Biochemist: The target is small, acid-soluble spore protein N from Bacillaceae, and the binder is a 94-residue minibinder.

Target sequence: MPYNKNKQQAFQAAQQAYVQLEEAFQQLDEESPDYGHQSKEAHEELNEAEQIIQKAYIVASEHQKRQLDSYSQELAQRKSDLI

Starting binder sequence: SNIIGVEDLLPIIIYPTPGVEIDEDEWERLSEMLEKIILEAAKKMSMKELREFVRKLISKYLGKFAVKVLVKRRAITKGGTKEEIFRLKLPPLN

A model of the two together, with the target as the first chain:
Amino acid sequence: MPYNKNKQQAFQAAQQAYVQLEEAFQQLDEESPDYGHQSKEAHEELNEAEQIIQKAYIVASEHQKRQLDSYSQELAQRKSDLI
Amino acid sequence: SNIIGVEDLLPIIIYPTPGVEIDEDEWERLSEMLEKIILEAAKKMSMKELREFVRKLISKYLGKFAVKVLVKRRAITKGGTKEEIFRLKLPPLN
């Protein structure tokens, strides 16, 4: 299973995508005139983060998989909040 | 704030900036150790106390590296669940 050099890069990309998603959700304000635009951007970042996390999971170590599971749980909650 | 309780499932993210070279096994051991310490502290501290604790902890063990830390906690209040989050950016030591 020769995925060694891509494992750390994929995991770090997933972490960065999750951090960017959290920043987008922390900035959401339903009373802002920009809410519609901000919500659309947050949804797009959520979709991107899901794809990046799924790809990282394929090559992740056990410790990395536990972290990715935590991120996926948070994504599911954020996805529910957007609807 | 009227916090009634705390949910313990916290996404804790500790990662080096891109381009920092570190042994993968050493990094995994360090990050896992630090995550466990932070999770235990998060059960006992206010977010203000936790922020200072994490800042000192990361400076002690990872002060040679440029790292980012994000800590998220869910608190249960009378009005429902409240999210508490902080982040730290630690530049390399000169």
């Amino acid at each position: 299973m020769p995925y060694n050099k891509n494992k750390q890069q994929a995991f770090q990309a997933a972490q960065q995508a999750y951090v960017q998603l959290e920043e987008a959700f922390q900035q959401l304000d339903e009373e802002s005139p920009d809410y519609g635009h901000q919500s659309k951007e947050a949804h797009e970042e959520l979709n991107e983060a899901e794809q990046i996390i799924q790809k990282a999971y394929i090559v992740a170590s056990e410790h990395q998989k536990r972290q990715l599971d935590s991120y996926s749980q948070e994504l599911a909650q954020r996805k529910s909040d957007l609807i | 704030s009227n916090i009634i309780g705390v949910e313990d499932l916290l996404p804790i993210i500790i990662y080096p900036t891109p381009g920092v070279e570190i042994d993968e096994d050493e990094w995994e051991r360090l990050s896992e150790m630090l995550e466990k310490i932070i999770l235990e502290a998060a059960k006992k501290m206010s977010m203000k106390e936790l922020r200072e604790f994490v800042r000192k902890l990361i400076s002690k063990y990872l002060g040679k590296f440029a790292v980012k830390v994000l800590v998220k906690r869910r608190a249960i209040t009378k009005g429902g669940t409240k999210e508490e989050i902080f982040r730290l950016k630690l530049p390399p030591l000169n």

What is the site like?

Structural biologist: It is mostly helical. The target's Tyr18, Val19 and Tyr71 offer a hydrophobic patch among glutamines and charged residues, including Glu22, Glu74 and Arg78. Every structure and effect on binding here comes from computation, not experiment.

Biochemist: The first trial changes binder arginine 87 to phenylalanine, on a strand where the arginine rests against target Glu23. Does the variant gain or lose affinity?

Structural biologist: It gains predicted affinity and becomes the running best. Phe87 touches target Val19, Glu22, Glu23 and Gln26, so the ring probably helps by covering the valine and the carbon stems of its polar neighbours.

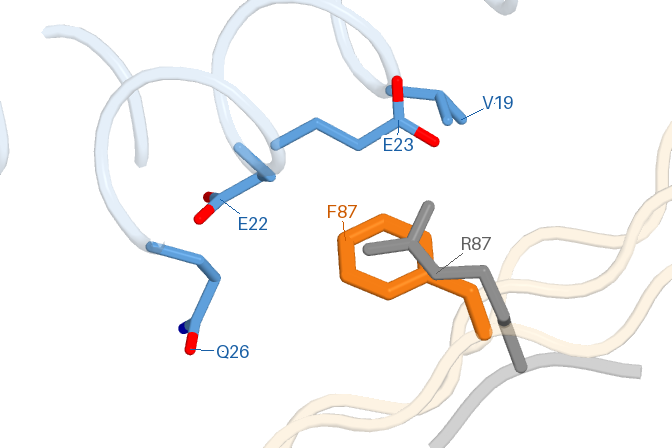
Arginine 87 to phenylalanine, with the old side chain gray, the new one orange, and target Val19, Glu22, Glu23 and Gln26 blue. Each close-up shows one of several predicted models, with close polar atoms joined by dashes; a bond that most other predictions lack is treated as absent in the text.

Biochemist: Next come lysine 72 to histidine and phenylalanine 87 to leucine. Binder Lys72, on a strand, forms salt bridges with target Glu22 and Glu74, near Arg78. Does the pair make binding less effective?

Structural biologist: Yes, far less effective in the prediction, with no reliable bound arrangement. Histidine is shorter and mostly neutral, and leucine covers less surface than phenylalanine, so either could be responsible.

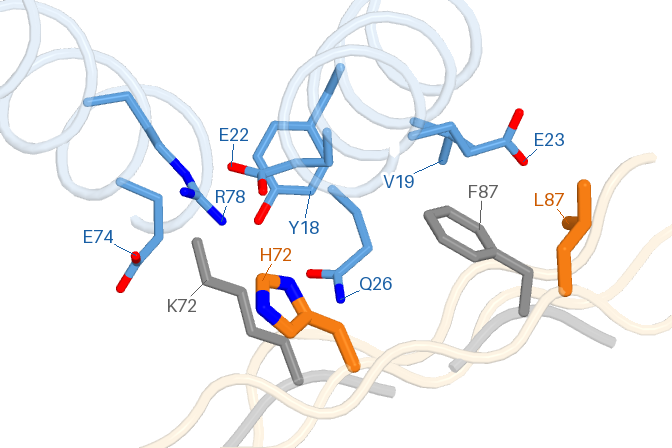
Lysine 72 to histidine and phenylalanine 87 to leucine, with target Val19, Glu22, Glu23 and Glu74.

Biochemist: Binder Ser59, in the second helix, has no lasting contact with the target. Is serine 59 to arginine predicted to improve on the running best?

Structural biologist: No, they are roughly equal, and serine stays. Binder Tyr15 loses its packing against target Gln15, but the arginine itself finds no partner, presumably being too distant.

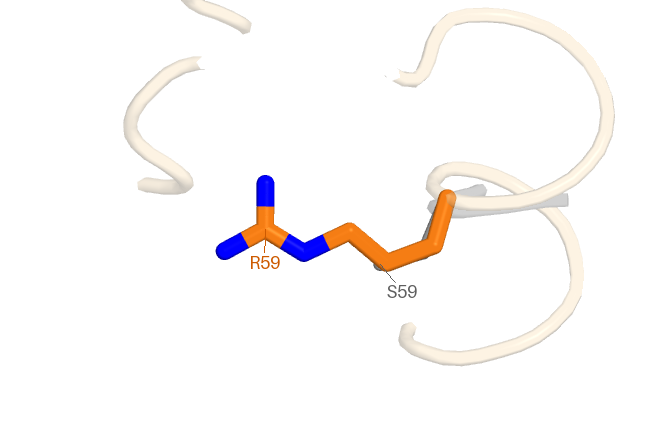
Serine 59 to arginine, with no target residue near enough to draw.

Biochemist: Binder Glu28, in the first helix, hydrogen-bonds to target Ser61 and touches His63. Does glutamate 28 to proline make it bind more tightly?

Structural biologist: No, about as tightly in the model, so glutamate stays. Proline keeps neither contact, which suggests that they contribute little in this design.

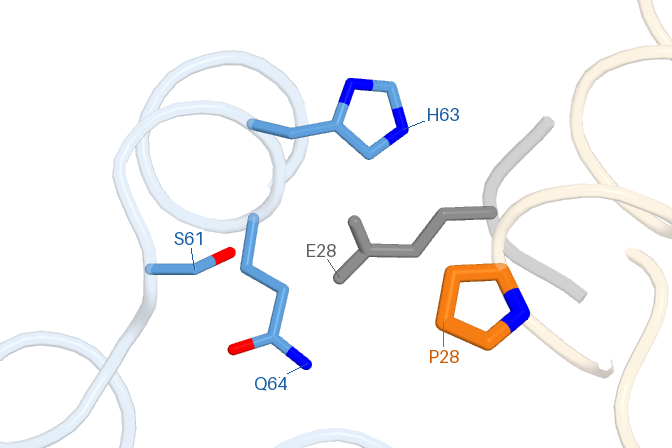
Glutamate 28 to proline, with target Ser61, His63 and Gln64.

Biochemist: The binder's strand residue Leu70 lies against target Val19 and Glu22. Tighter or looser after leucine 70 to methionine?

Structural biologist: Tighter, as computed, and the replacement carries forward. Met70 keeps both contacts and adds target Tyr18, probably because its longer, flexible chain reaches further across the hydrophobic patch. Binder Glu28 meanwhile loses its hydrogen bond to target Ser61.

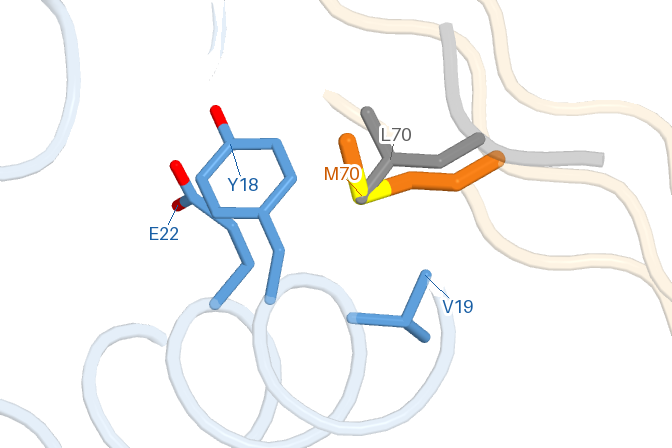
Leucine 70 to methionine, with target Tyr18, Val19 and Glu22.

Biochemist: Now take methionine 70 to tyrosine with lysine 72 to tyrosine, replacing that methionine and the salt-bridging lysine. Is affinity gained or lost?

Structural biologist: A great deal of predicted affinity is lost, and the binder cannot be placed with confidence. Two bulky rings may crowd the site, and tyrosine lacks lysine's charge, but this trial cannot separate those effects.

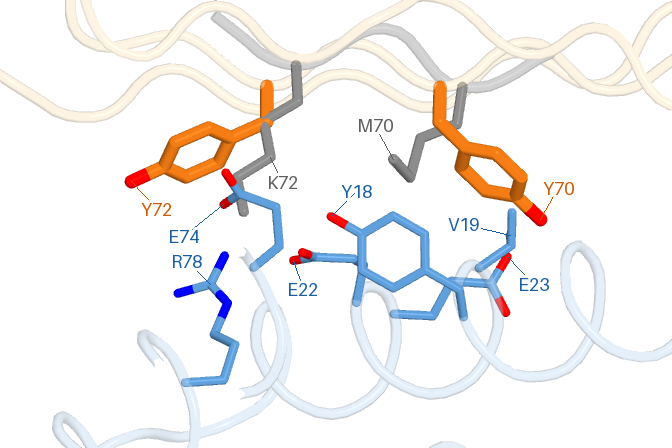
Methionine 70 to tyrosine and lysine 72 to tyrosine, overlaid on the earlier pose, with target Tyr18, Val19, Glu22 and Glu74.

Biochemist: Binder Glu24, in the first helix, touches target Gln8. Does glutamate 24 to tyrosine make the binder less effective?

Structural biologist: No, it is expected to bind about equally well, and the running best stands. The ring touches target Lys5 as well as Gln8, but leaning on flexible polar side chains apparently adds little.

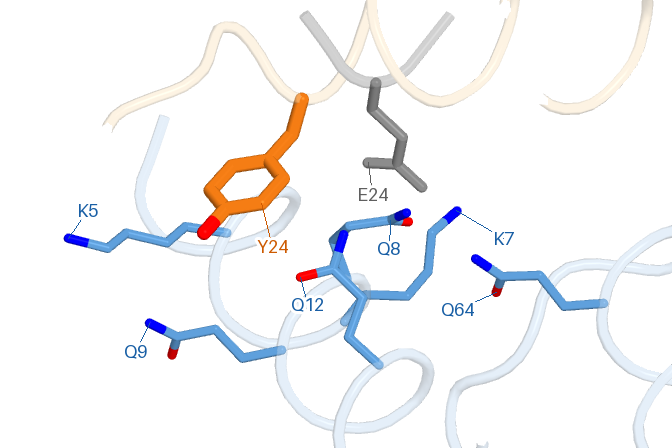
Glutamate 24 to tyrosine, with target residues including Lys5 and Gln8.

Biochemist: Another trial combines leucine 9 to isoleucine, at a binder loop position with no steady contact, and glutamate 24 to aspartate, beside target Gln8. Is that an improvement?

Structural biologist: Yes, a predicted improvement, and both carry forward. Ile9 still has no steady partner, and Asp24 still touches target Gln8. The binder shifts, though: its Leu10 takes over target Tyr18 and Tyr71 from its Pro11, and its Ile12 meets target Gln15. The fit may be better, but neither replacement can take the credit alone.

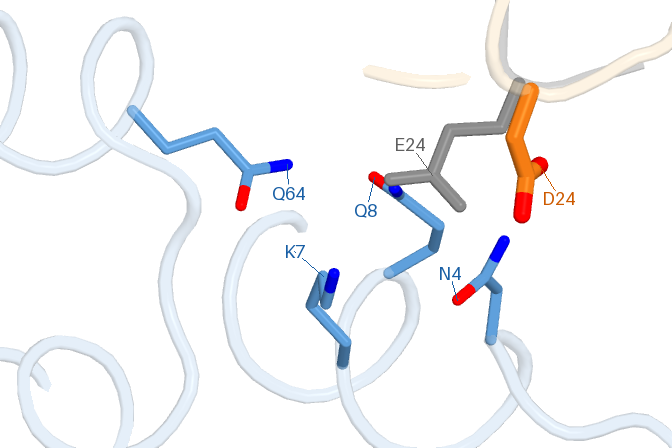
Glutamate 24 to aspartate, with target Asn4, Lys7, Gln8 and Gln64.

Biochemist: What about lysine 72 to tyrosine alone, replacing the partner of target Glu22 and Glu74? Does that bind more tightly than the running best?

Structural biologist: No, far less tightly by prediction, with no dependable pose. The likely reason is that the two target glutamates favor a positive charge between them, though the ring may also fit poorly.

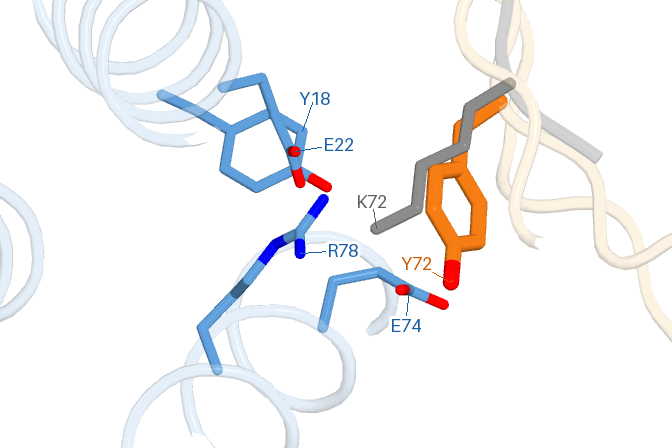
Lysine 72 to tyrosine, overlaid on the earlier pose, with target Tyr18, Glu22, Glu74 and Arg78.

Biochemist: The binder's loop residue Pro18 grazes target Gln9 and Gln12, and its helical Glu32 touches target His63. Tighter or looser after proline 18 to arginine with glutamate 32 to histidine?

Structural biologist: Neither, really, in the model, so the pair is dropped. Arg18 has no stable contact, while His32 hydrogen-bonds to target His63. Binder Pro11 takes back target Tyr18 and Tyr71 from binder Leu10, suggesting that either can cover those rings.

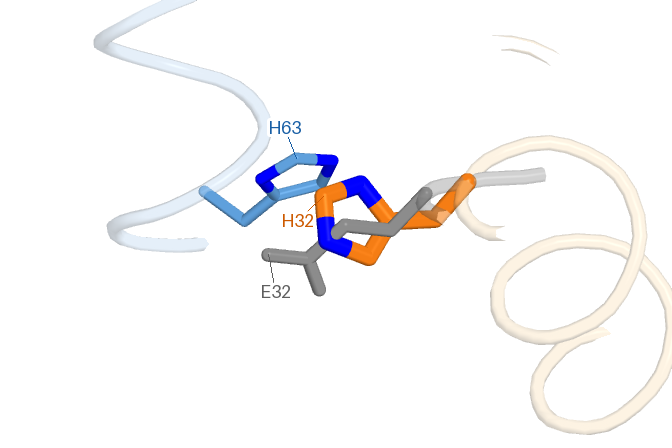
Glutamate 32 to histidine, with target His63.

Biochemist: Consider lysine 72 to arginine with phenylalanine 87 to asparagine, altering the double salt bridge and the ring over target Val19. Does affinity rise or fall?

Structural biologist: Predicted affinity falls sharply. Arg72 bridges to target Glu74 but not Glu22, and Asn87 only brushes target Val19 and Glu23. Both the missing bridge and the lost hydrophobic cover may contribute.

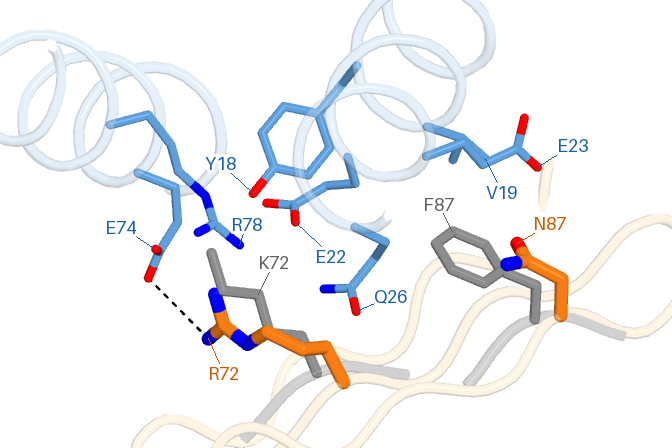
Lysine 72 to arginine and phenylalanine 87 to asparagine, with target Val19, Glu22, Glu23 and Glu74.

Biochemist: Binder Tyr15, in a loop, rests on target Gln8 and Gln12, and its backbone hydrogen-bonds to target Gln12 and Gln15. Does tyrosine 15 to lysine impair binding?

Structural biologist: No, computed binding is about the same, and tyrosine stays. Lys15 keeps only the backbone bond to target Gln12, while binder Arg74 gains a hydrogen bond to target Gln77. The ring seems dispensable.

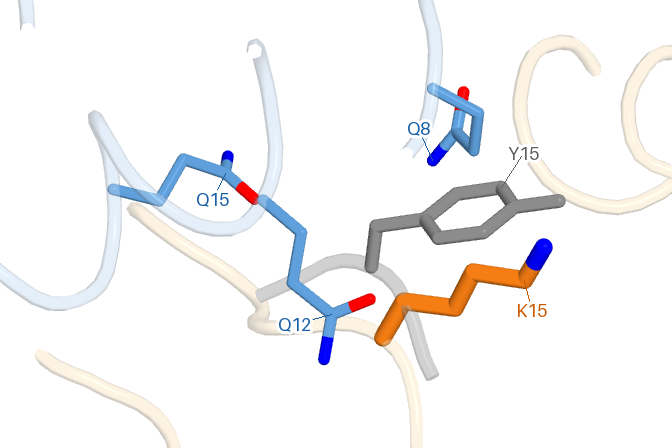
Tyrosine 15 to lysine, with target Gln8, Gln12 and Gln15.

Biochemist: On the binder's strands, Ile12 contacts target Gln15, Tyr18, Val19 and Tyr71, and Ile85 contacts target Glu22 and Gln26. Is isoleucine 12 to arginine with isoleucine 85 to arginine an improvement?

Structural biologist: No, the prediction is a large step backward, without a trustworthy pose. Burying a charge at position 12 in the hydrophobic patch is a plausible cause, though Arg85 could also contribute.

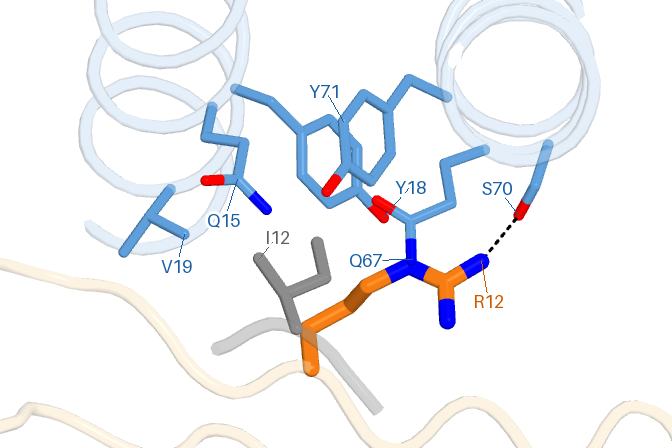
Isoleucine 12 to arginine, with target Gln15, Tyr18, Val19 and Tyr71.

Biochemist: Binder Asp24 sits against target Gln8. Does aspartate 24 to asparagine give tighter binding?

Structural biologist: No, modelled binding is looser. Asn24 still touches target Gln8, while binder Pro11 and Ile13 take over contacts from Leu10 and Ile12. A similar exchange comes at no cost in another trial, so the contacts don't explain this. Since glutamate and tyrosine fare alike here, aspartate's charge and short reach may matter together.

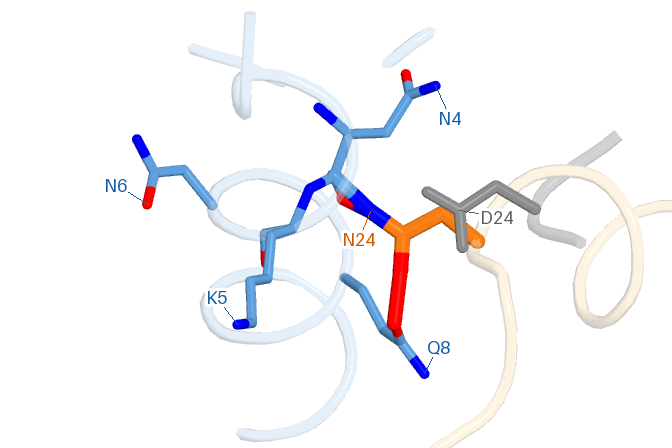
Aspartate 24 to asparagine, with target Asn4, Lys5, Asn6 and Gln8.

Biochemist: In the running best, binder Glu28 again hydrogen-bonds to target Ser61 and touches His63. Does glutamate 28 to tyrosine gain or lose affinity?

Structural biologist: It loses predicted affinity. Tyr28 touches and hydrogen-bonds to target His63, but binder Glu32 loses that histidine, and binder Tyr15 stops packing against target Gln12. Proline is tolerated here, so the ring's bulk is a likelier cause than the missing glutamate.

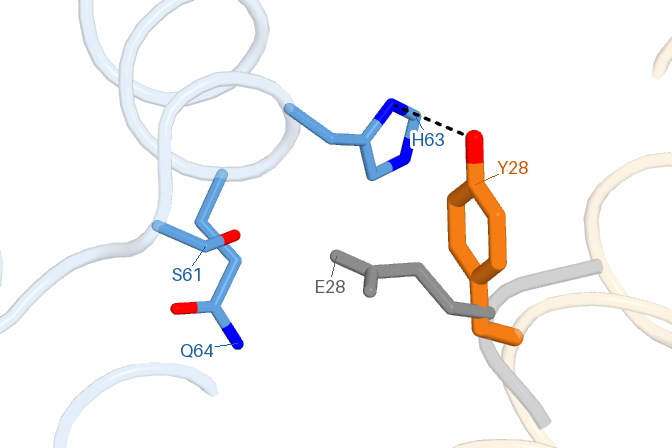
Glutamate 28 to tyrosine, with target Ser61, His63 and Gln64.

Biochemist: The binder's loop residue Ile14 lies against target Gln15, Gln16 and Val19. Does isoleucine 14 to methionine make binding less effective?

Structural biologist: No, it is predicted to be about as effective, and isoleucine stays. Met14 only skims target Gln15. Nearby packing rearranges, and new contacts, including binder Pro11 with target Gln67 and Ser70, may compensate.

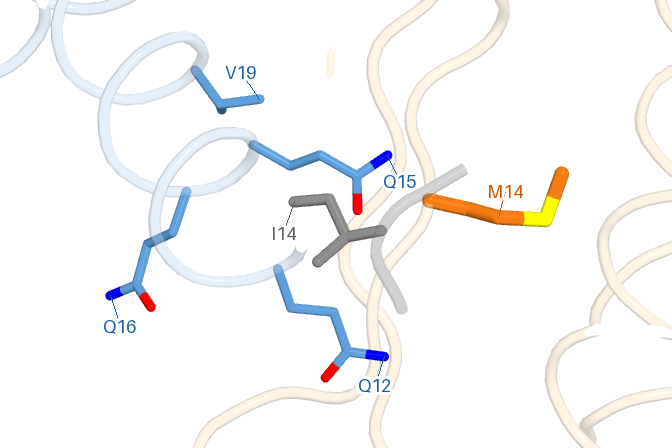
Isoleucine 14 to methionine, with target Gln12, Gln15, Gln16 and Val19.

Biochemist: Which design is best overall?

Structural biologist: The one carrying leucine 9 to isoleucine, glutamate 24 to aspartate, leucine 70 to methionine and arginine 87 to phenylalanine. Its predicted binding is far better than the start's, and its interface is modelled with confidence.

Final sequence: SNIIGVEDILPIIIYPTPGVEIDDDEWERLSEMLEKIILEAAKKMSMKELREFVRKLISKYLGKFAVKVMVKRRAITKGGTKEEIFFLKLPPLN

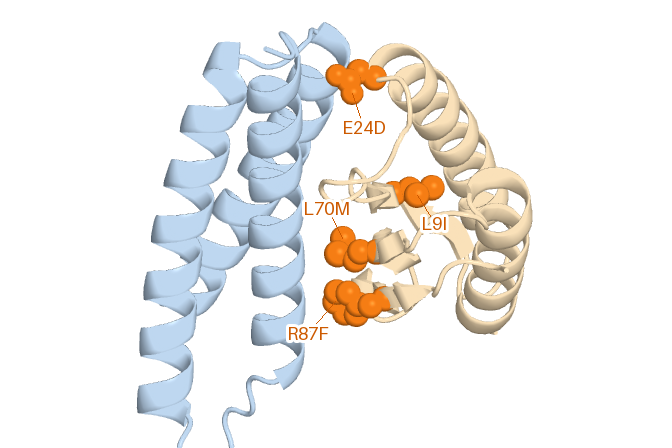
The whole final complex, with the target pale blue, the binder pale orange, and side chains that differ from the start as orange spheres.

Biochemist: So what does this target want from a binder?

Structural biologist: The predictions favor hydrophobic strand residues over the target's Tyr18, Val19, Tyr71 and their neighbours: methionine at binder position 70, phenylalanine at 87, and probably the isoleucines at 12 and 85, which are only replaced together. They also favor lysine at 72, bridging target Glu22 and Glu74, since every variant lacking it fares far worse. At binder position 24, they prefer aspartate to asparagine.

They argue against tyrosine at binder positions 28 and 72 and, less certainly because the replacements come in pairs, against arginine at 12 or 85 and smaller side chains at 87. Binder positions 14, 15, 18, 32 and 59 tolerate the replacements tried, with no predicted gain.